User: The target is S-adenosylmethionine decarboxylase proenzyme from Chloroflexota.

Target sequence: MNQLEPLGILILKSLGTQILLDLENCNSDILDDIDLIKTILKEAASLSGATIIGETFHKFQPVGVTGVVSIAESHICIHTWPEYSYASVDIFSCGDDFNLETASQIIGERLESTDSFSRVIERGLRDGQSNEDSNK

Starting antibody Fv, numbered sequentially along each chain (H: heavy, L: light, target residues unprefixed): VH: EVQLVESGGGLVQPGGSLRLSCAASGFLLDLGRIHWVRQAPGKGLEWVASISSFRGTTSYADSVKGRFTISADTSKNTAYLQMNSLRAEDTAVYYCARLVWVFLTGGRPTNKSYWGQGTLVTVSS VL: DIQMTQSPSSLSASVGDRVTITCRASQSIRNGLAWYQQKPGSAPSLLIYSASTLQSGVPSRFSGSRSGTDFTLTISSLQPEDFATYYCQQDYNIKRFTFGQGTKVEIK

Backbone model:
Amino acid sequence: MNQLEPLGILILKSLGTQILLDLENCNSDILDDIDLIKTILKEAASLSGATIIGETFHKFQPVGVTGVVSIAESHICIHTWPEYSYASVDIFSCGDDFNLETASQIIGERLESTDSFSRVIERGLRDGQSNEDSNK
Amino acid sequence: EVQLVESGGGLVQPGGSLRLSCAASGFLLDLGRIHWVRQAPGKGLEWVASISSFRGTTSYADSVKGRFTISADTSKNTAYLQMNSLRAEDTAVYYCARLVWVFLTGGRPTNKSYWGQGTLVTVSS
Amino acid sequence: DIQMTQSPSSLSASVGDRVTITCRASQSIRNGLAWYQQKPGSAPSLLIYSASTLQSGVPSRFSGSRSGTDFTLTISSLQPEDFATYYCQQDYNIKRFTFGQGTKVEIK
């Protein structure tokens, strides 16, 4: 409830955590290979403690792949731009059993990225009071 | 704990052959990308070869191309360097290194390498 | 091949001195550069990766920086245990490393 000073300040908890990866200077041949992209995302999910429940992937013309692996704890999404050697990756989890950092490491290594940026975003922040009161 | 252990070094005559092993443990992925790097006595570091265990692709330094073969056995979590037609100038400590992509929260994830302690190869009559 | 030109080849310094070692890449390698320390009889030990990221357990007196294709290793206050040879290495091309020729740091 109130986790800090007697002033009623609350420690916020999240319903889920999302990692956003901008992967630069990837291997463009891998980025354009839908079968390798499927393999990489499914391996990332499995080795990170997830149970895969579905997948959807699409190959674009002239180049590029988009895809989602659905897992019991949430999902992994990717979109590739082989022409820029770039991939956008989203990894979301609402549980403790799926290791987001492990999944990120597998994907970054398998895509052969040499330059990248990451952000971590807490989603669905909760407190002992309505979120309407604090920010809206 | 992350570890790489090289083995198979020793004394060999010119024109001979030797097989080096690099046993990996403690990594999240099996071998990943393995490099061999050598250092002749009193000299600097020289890159020799690499292999991607994921794709099987290989690269070689010009000084060893056609004589050395890098390979990987993922079931044993071990990489190998088969060295044929050895010459005196191949005398060196041979290190294996694993290139790892490291996630950094809110930063710039990037590559770094873990190295073994090396194995000595001496090519001499 | 990406060539790494490291300088100086050797230097002498006293305990407490600021020491600077440089490497220049023959082409852009972004931040794909590592610095190693090697003591006689030992394997190279990673000091800095990604141009400026300090490896865990490395003293804060070590730092790395980049300006374009020029890279610098700095030891802010040289200690007796810092007597060693230092190497830069590019890992931007993950298929093949290239190394600078090394810098031997000797204590006066």

Model: All structures and binding effects here are inferred by computation, not measured.

User: What does H:F54V/H:P109I do in the first trial?

Model: The pair is predicted to be neutral, so the starting design remains the current lead. In CDR-H2, the smaller H:V54 keeps the phenylalanine's contacts with L36 and R110 and exchanges I40 for I30. In CDR-H3, H:I109 still hydrogen-bonds to S116 through its backbone and lies against F117, but leaves S118. Both positions stay hydrophobic, which may explain the tolerance.

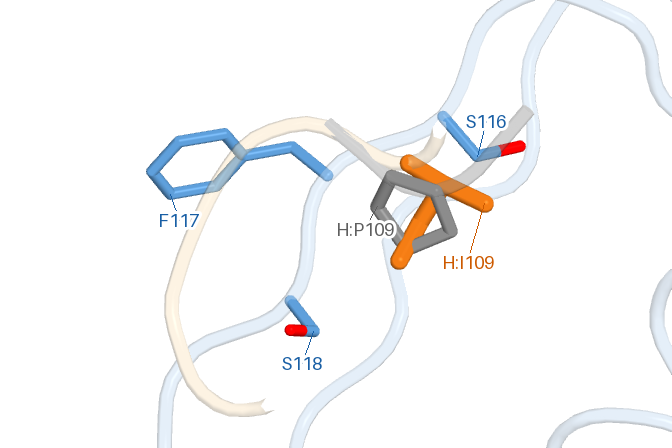
H:P109I beside S116, F117 and S118, with the old side chain gray, the new one orange and target residues blue. The close-ups each come from a single predicted structure, whose polar contacts are dashed; some don't hold up in repeat predictions, and the text doesn't count them.

User: What about H:F54H/H:W101T?

Model: The calculation strongly disfavors it. In the current lead, H:W101 of CDR-H3 nestles among L23, S104, Q105, G108 and E109 and hydrogen-bonds to the S113 backbone. The variant cannot be placed reliably. Threonine is probably too small for that space, though the more polar histidine may also suit L36 and I40 poorly.

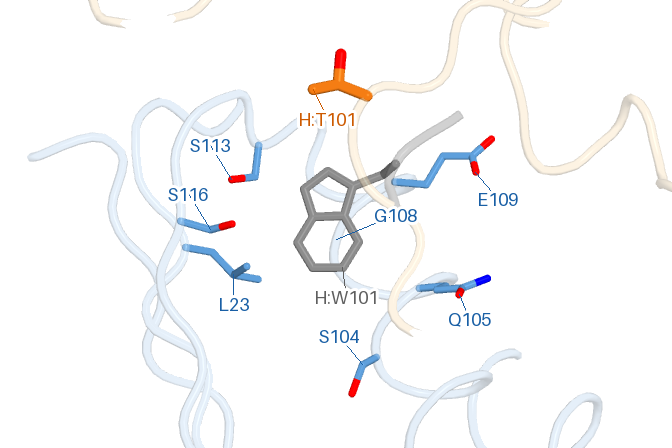
H:W101T laid onto the earlier pose, near L23, Q105, G108, E109 and S113.

User: How does H:N111D/L:Y92D fare?

Model: The modelled interface deteriorates sharply. H:N111 in CDR-H3 hydrogen-bonds to the S113 backbone, while L:Y92 in CDR-L3 bonds to N25 and rests against T114. Neither aspartate keeps a stable contact, the binder shifts, and the salt bridge from H:R33 to E112 disappears. Added negative charge may be unwelcome near E112 and D115.

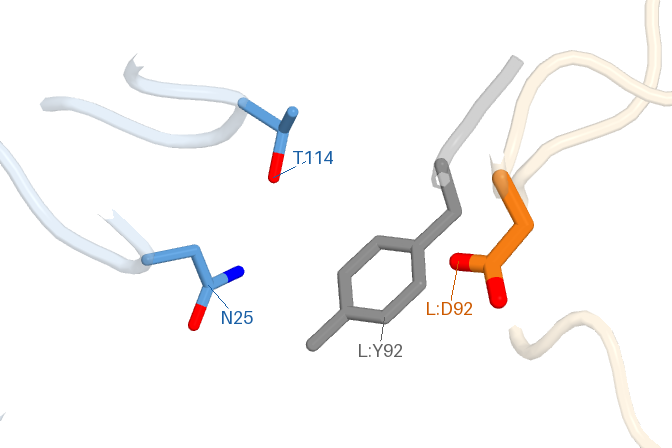
L:Y92D with target residues N25 and T114.

User: And H:G106E?

Model: This substitution is predicted to be beneficial and is carried into the current lead. The CDR-H3 glycine makes a backbone hydrogen bond to S118, whereas the glutamate has no consistent partner on the target. The contacts do not explain the gain.

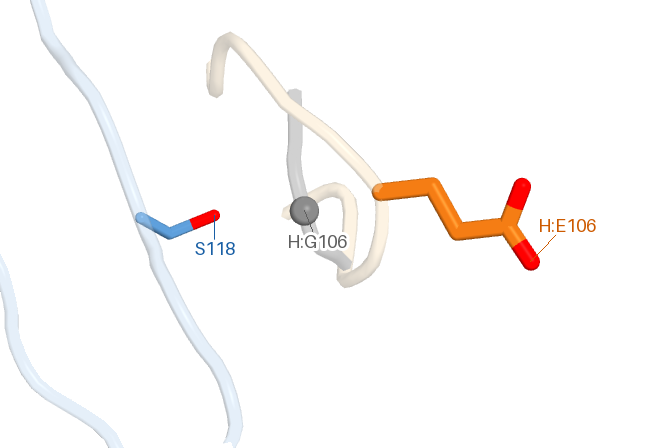
H:G106E with target residue S118.

User: What happens with H:L104M/H:N111Q?

Model: It is heavily disfavored by the calculation. Within CDR-H3, methionine preserves the backbone bond from H:L104 to S118, but glutamine loses the asparagine's bond to S113. The binder moves, and CDR-H1 residues H:L28 and H:L29 give up contacts with T102, I106 and E109. Glutamine's extra length may spoil the fit, but neither substitution is tested alone.

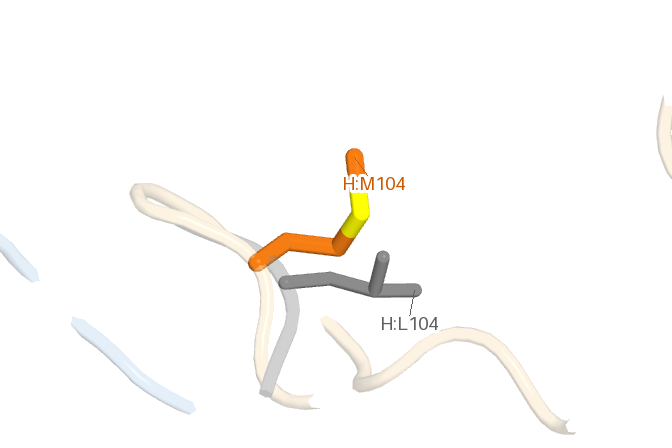
H:L104M, with no target residue near enough to be drawn.

User: What is the result for H:F54Y/H:W101N?

Model: The pair is predicted to be highly deleterious. No dependable arrangement emerges to replace the contacts of H:F54 around L36 and H:W101 around L23. Tyrosine keeps an aromatic ring, whereas asparagine discards the broad indole surface. That points to the tryptophan as the likelier cause, although both of its replacements come with a change at H:F54.

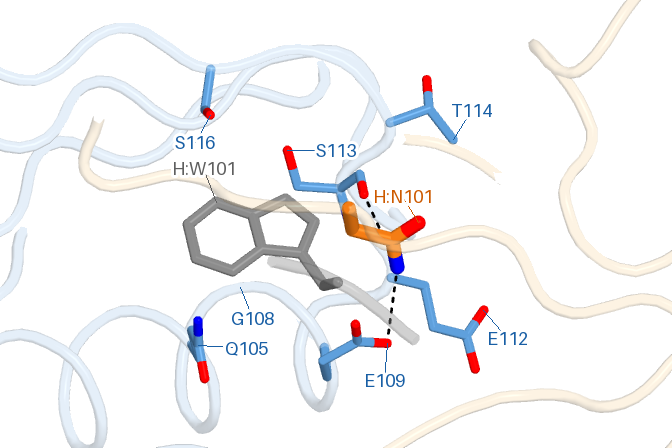
H:W101N with target residues including Q105, G108, E109 and S113.

User: How about H:S52N?

Model: The modelled interface deteriorates greatly. The CDR-H2 serine only grazes E112, and asparagine forms a hydrogen bond to it. Meanwhile, CDR-H1 contacts rearrange: H:D30 and H:L31 engage R110 and I106, while H:L28 and H:L29 lose T102, I106 and E109. The new bond may come at the cost of better packing along that helix.

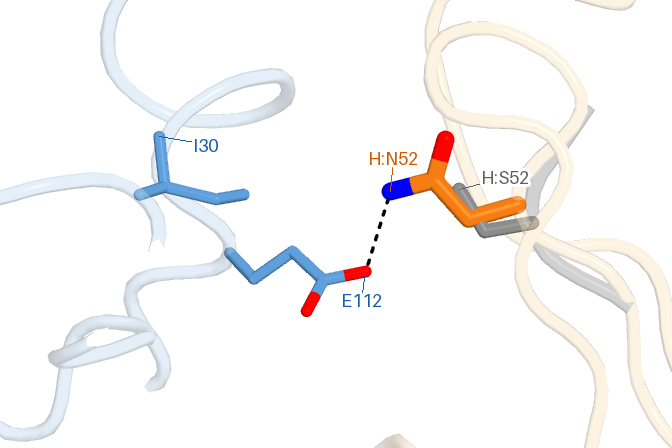
H:S52N with target residues I30 and E112.

User: What does H:P109I do by itself?

Model: It is predicted to be neutral, and the current lead keeps its proline. That residue lies along S116, F117 and S118. Isoleucine, which has the backbone NH that proline lacks, makes a main-chain bond with S116 but drops F117. Contacts from H:F103 to S118 and L:Y92 to T114 also go, so gains and losses may cancel.

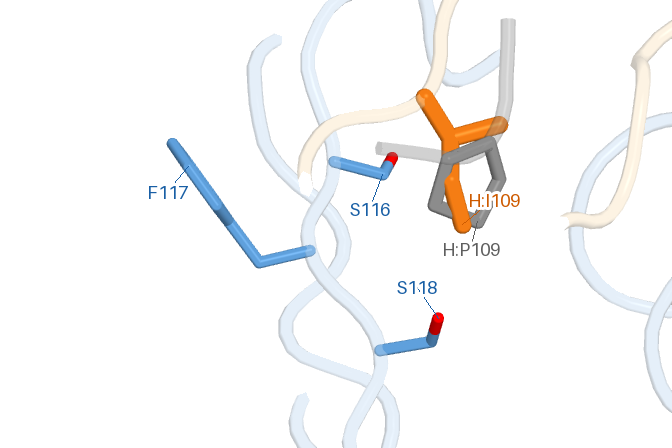
H:P109I alongside S116, F117 and S118.

User: And H:V100L/H:R108V, both in CDR-H3?

Model: The calculation disfavors this pair by a wide margin. H:V100 only brushes E109, and the larger leucine reaches Q105. However, replacing H:R108 removes a salt bridge to D115, and the valine finds no lasting partner. H:L28 and H:L29 again lose helix contacts. These losses plausibly outweigh the added packing.

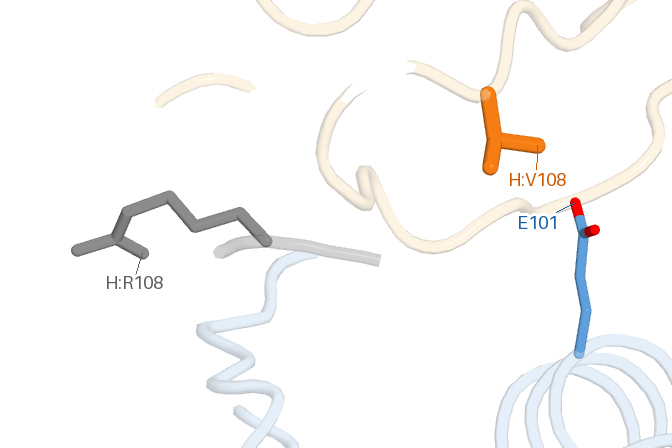
H:R108V with E101, the old binder laid onto the new pose.

User: What comes of H:G32P/H:G107E?

Model: A large deterioration of the modelled interface follows. In CDR-H1, proline skims E109 just as glycine does. In CDR-H3, H:E107 retains the main-chain bond with S118 and adds contact with F117, but H:L104 loses its bond to S118 and H:F103 leaves Q105. Either glycine may permit a loop shape that its replacement resists.

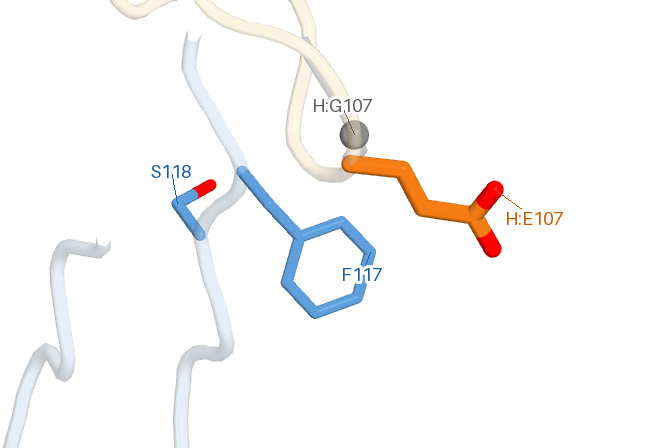
H:G107E next to F117 and S118.

User: How does H:G32Y/L:Y92L compare?

Model: It is predicted to be strongly deleterious. The current lead has H:G32 at the edge of E109 and L:Y92 against N25 and T114, but the variant's placement is too uncertain to assign contacts. Tyrosine could crowd CDR-H1, or leucine could be a poor substitute for the flat ring in CDR-L3.

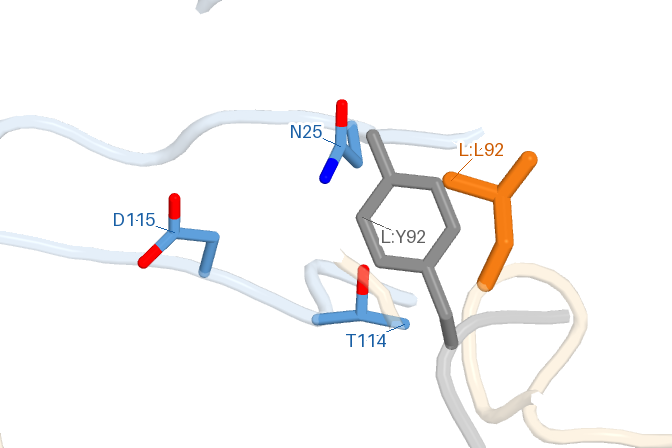
L:Y92L with N25, T114 and D115.

User: What about H:T105R/L:G32N?

Model: The modelled interface improves, and both substitutions join H:G106E in the current lead. Where the CDR-H3 threonine simply touches E101, arginine forms a salt bridge, lies against V120 and bonds to S118 through its backbone. In CDR-L1, asparagine hydrogen-bonds to the T114 backbone from a previously unengaged position. H:E106 now reaches R119 and V120, although a few contacts elsewhere lapse, including L:Y92 with T114. Charge pairing and the added hydrogen bonds may both help, but their shares cannot be separated.

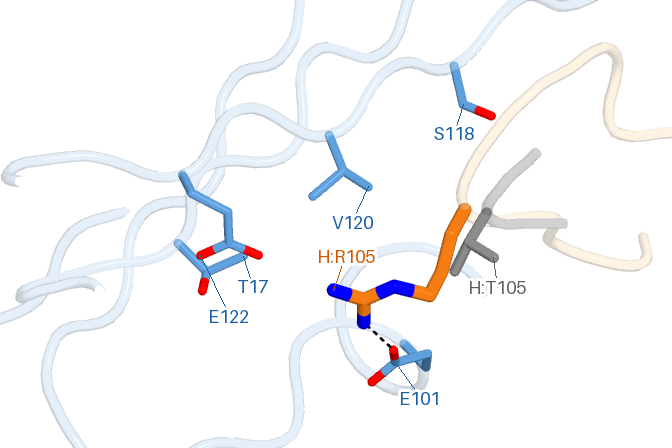
H:T105R among T17, E101, S118, V120 and E122.

User: What is the effect of L:R30Y?

Model: It is strongly disfavored by the calculation. The CDR-L1 arginine lies against N25 and forms a salt bridge with D115, and with tyrosine the model settles on no trustworthy complex. Since this is a single substitution, it suggests that a long, positive side chain matters beside this acidic part of the target.

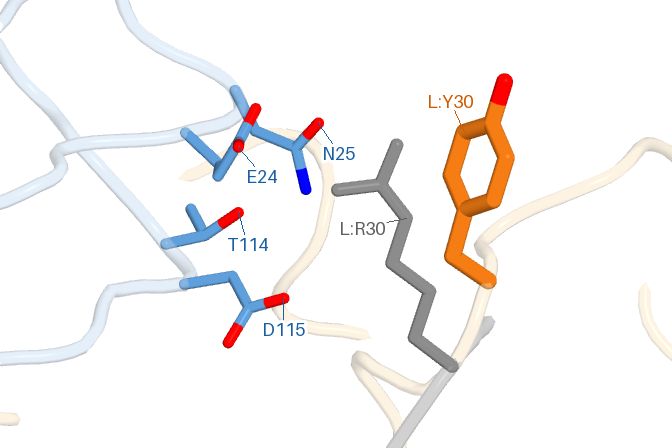
L:R30Y near E24, N25, T114 and D115.

User: How does H:S52N behave on the current lead?

Model: Here too it is predicted to be deleterious, though less severely. Asparagine again turns a glancing contact with E112 into a hydrogen bond. H:L31 takes up I106 as H:L29 loses it, and H:L28 leaves T102 and Q105. The recurrence supports the idea that the larger side chain disturbs how CDR-H1 sits.

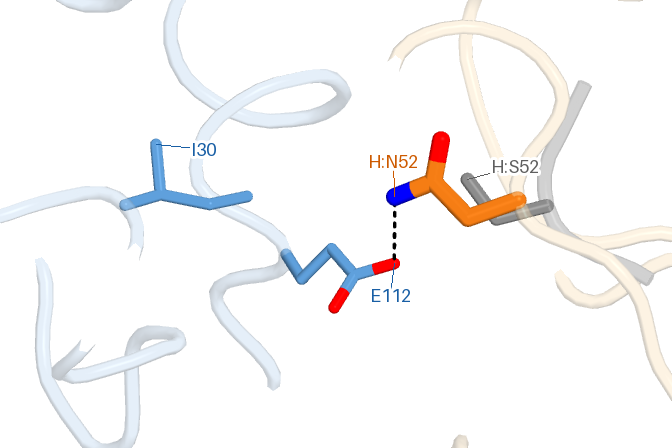
H:S52N beside I30 and E112.

User: And H:L104P?

Model: The modelled interface deteriorates, so leucine stays. Its backbone bond to S118 vanishes with proline, which has no amide hydrogen to donate and restricts the loop. Neighboring H:R105 and H:E106 also lose their contacts at V120 and R119. Added contacts from H:W101 and H:F103 apparently do not compensate.

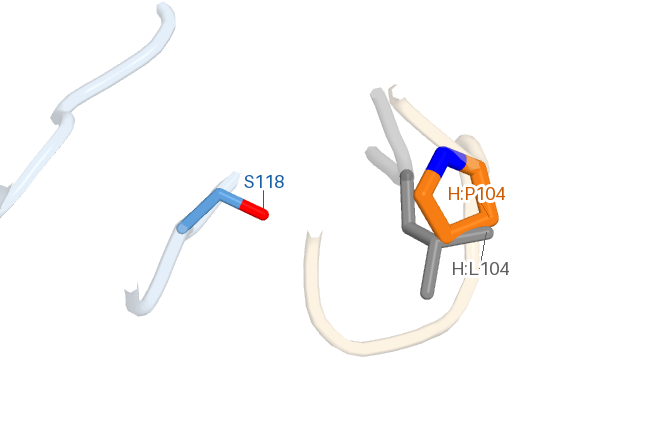
H:L104P with target residue S118.

User: Which design is best overall?

Model: The one carrying H:T105R/H:G106E/L:G32N, which the calculation strongly favors over the start.

Final sequence: VH: EVQLVESGGGLVQPGGSLRLSCAASGFLLDLGRIHWVRQAPGKGLEWVASISSFRGTTSYADSVKGRFTISADTSKNTAYLQMNSLRAEDTAVYYCARLVWVFLREGRPTNKSYWGQGTLVTVSS VL: DIQMTQSPSSLSASVGDRVTITCRASQSIRNNLAWYQQKPGSAPSLLIYSASTLQSGVPSRFSGSRSGTDFTLTISSLQPEDFATYYCQQDYNIKRFTFGQGTKVEIK

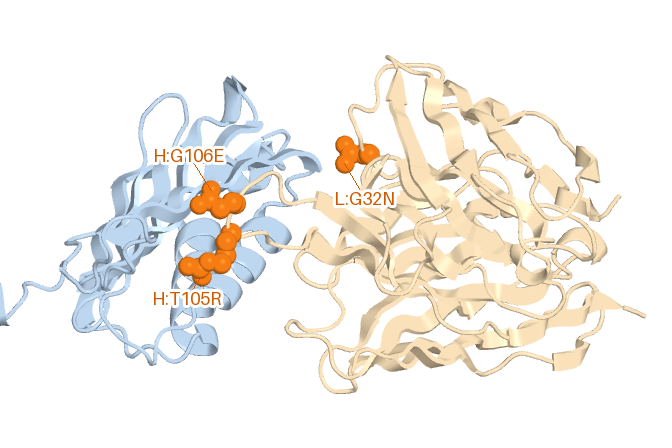
The whole final complex, with the target pale blue, the binder pale orange and the side chains that differ from the start as orange spheres.

User: What does this target want from a binder?

Model: The predictions favor a CDR-H3 that sets large aromatic side chains between the target's helix and strands: H:W101 near L23 and G108, and H:F103, never varied here, near I19 and L21. The same loop follows the S116 to V120 strand, with backbone bonds to S118 from H:L104, H:R105 and H:G107, and glutamate preferred over glycine at H:106.

Around this core, favored designs meet acidic residues with arginine: L:R30 and H:R108 at D115, H:R105 at E101, H:R98 at E109 and H:R33 at E112. Asparagines at H:111 and L:32 bond to the target backbone, while H:L28 and H:L29 give hydrophobic cover to the helix from T102 to R110. Other nonpolar side chains appear acceptable at H:54 and H:109.

The calculations argue against H:S52N, H:L104P and L:R30Y individually. Paired substitutions also suggest, less certainly, avoiding small polar residues at H:101 and replacements for H:G32, H:G107, H:R108, H:N111 or L:Y92. An extra hydrogen bond appears to be a poor trade when it displaces existing packing.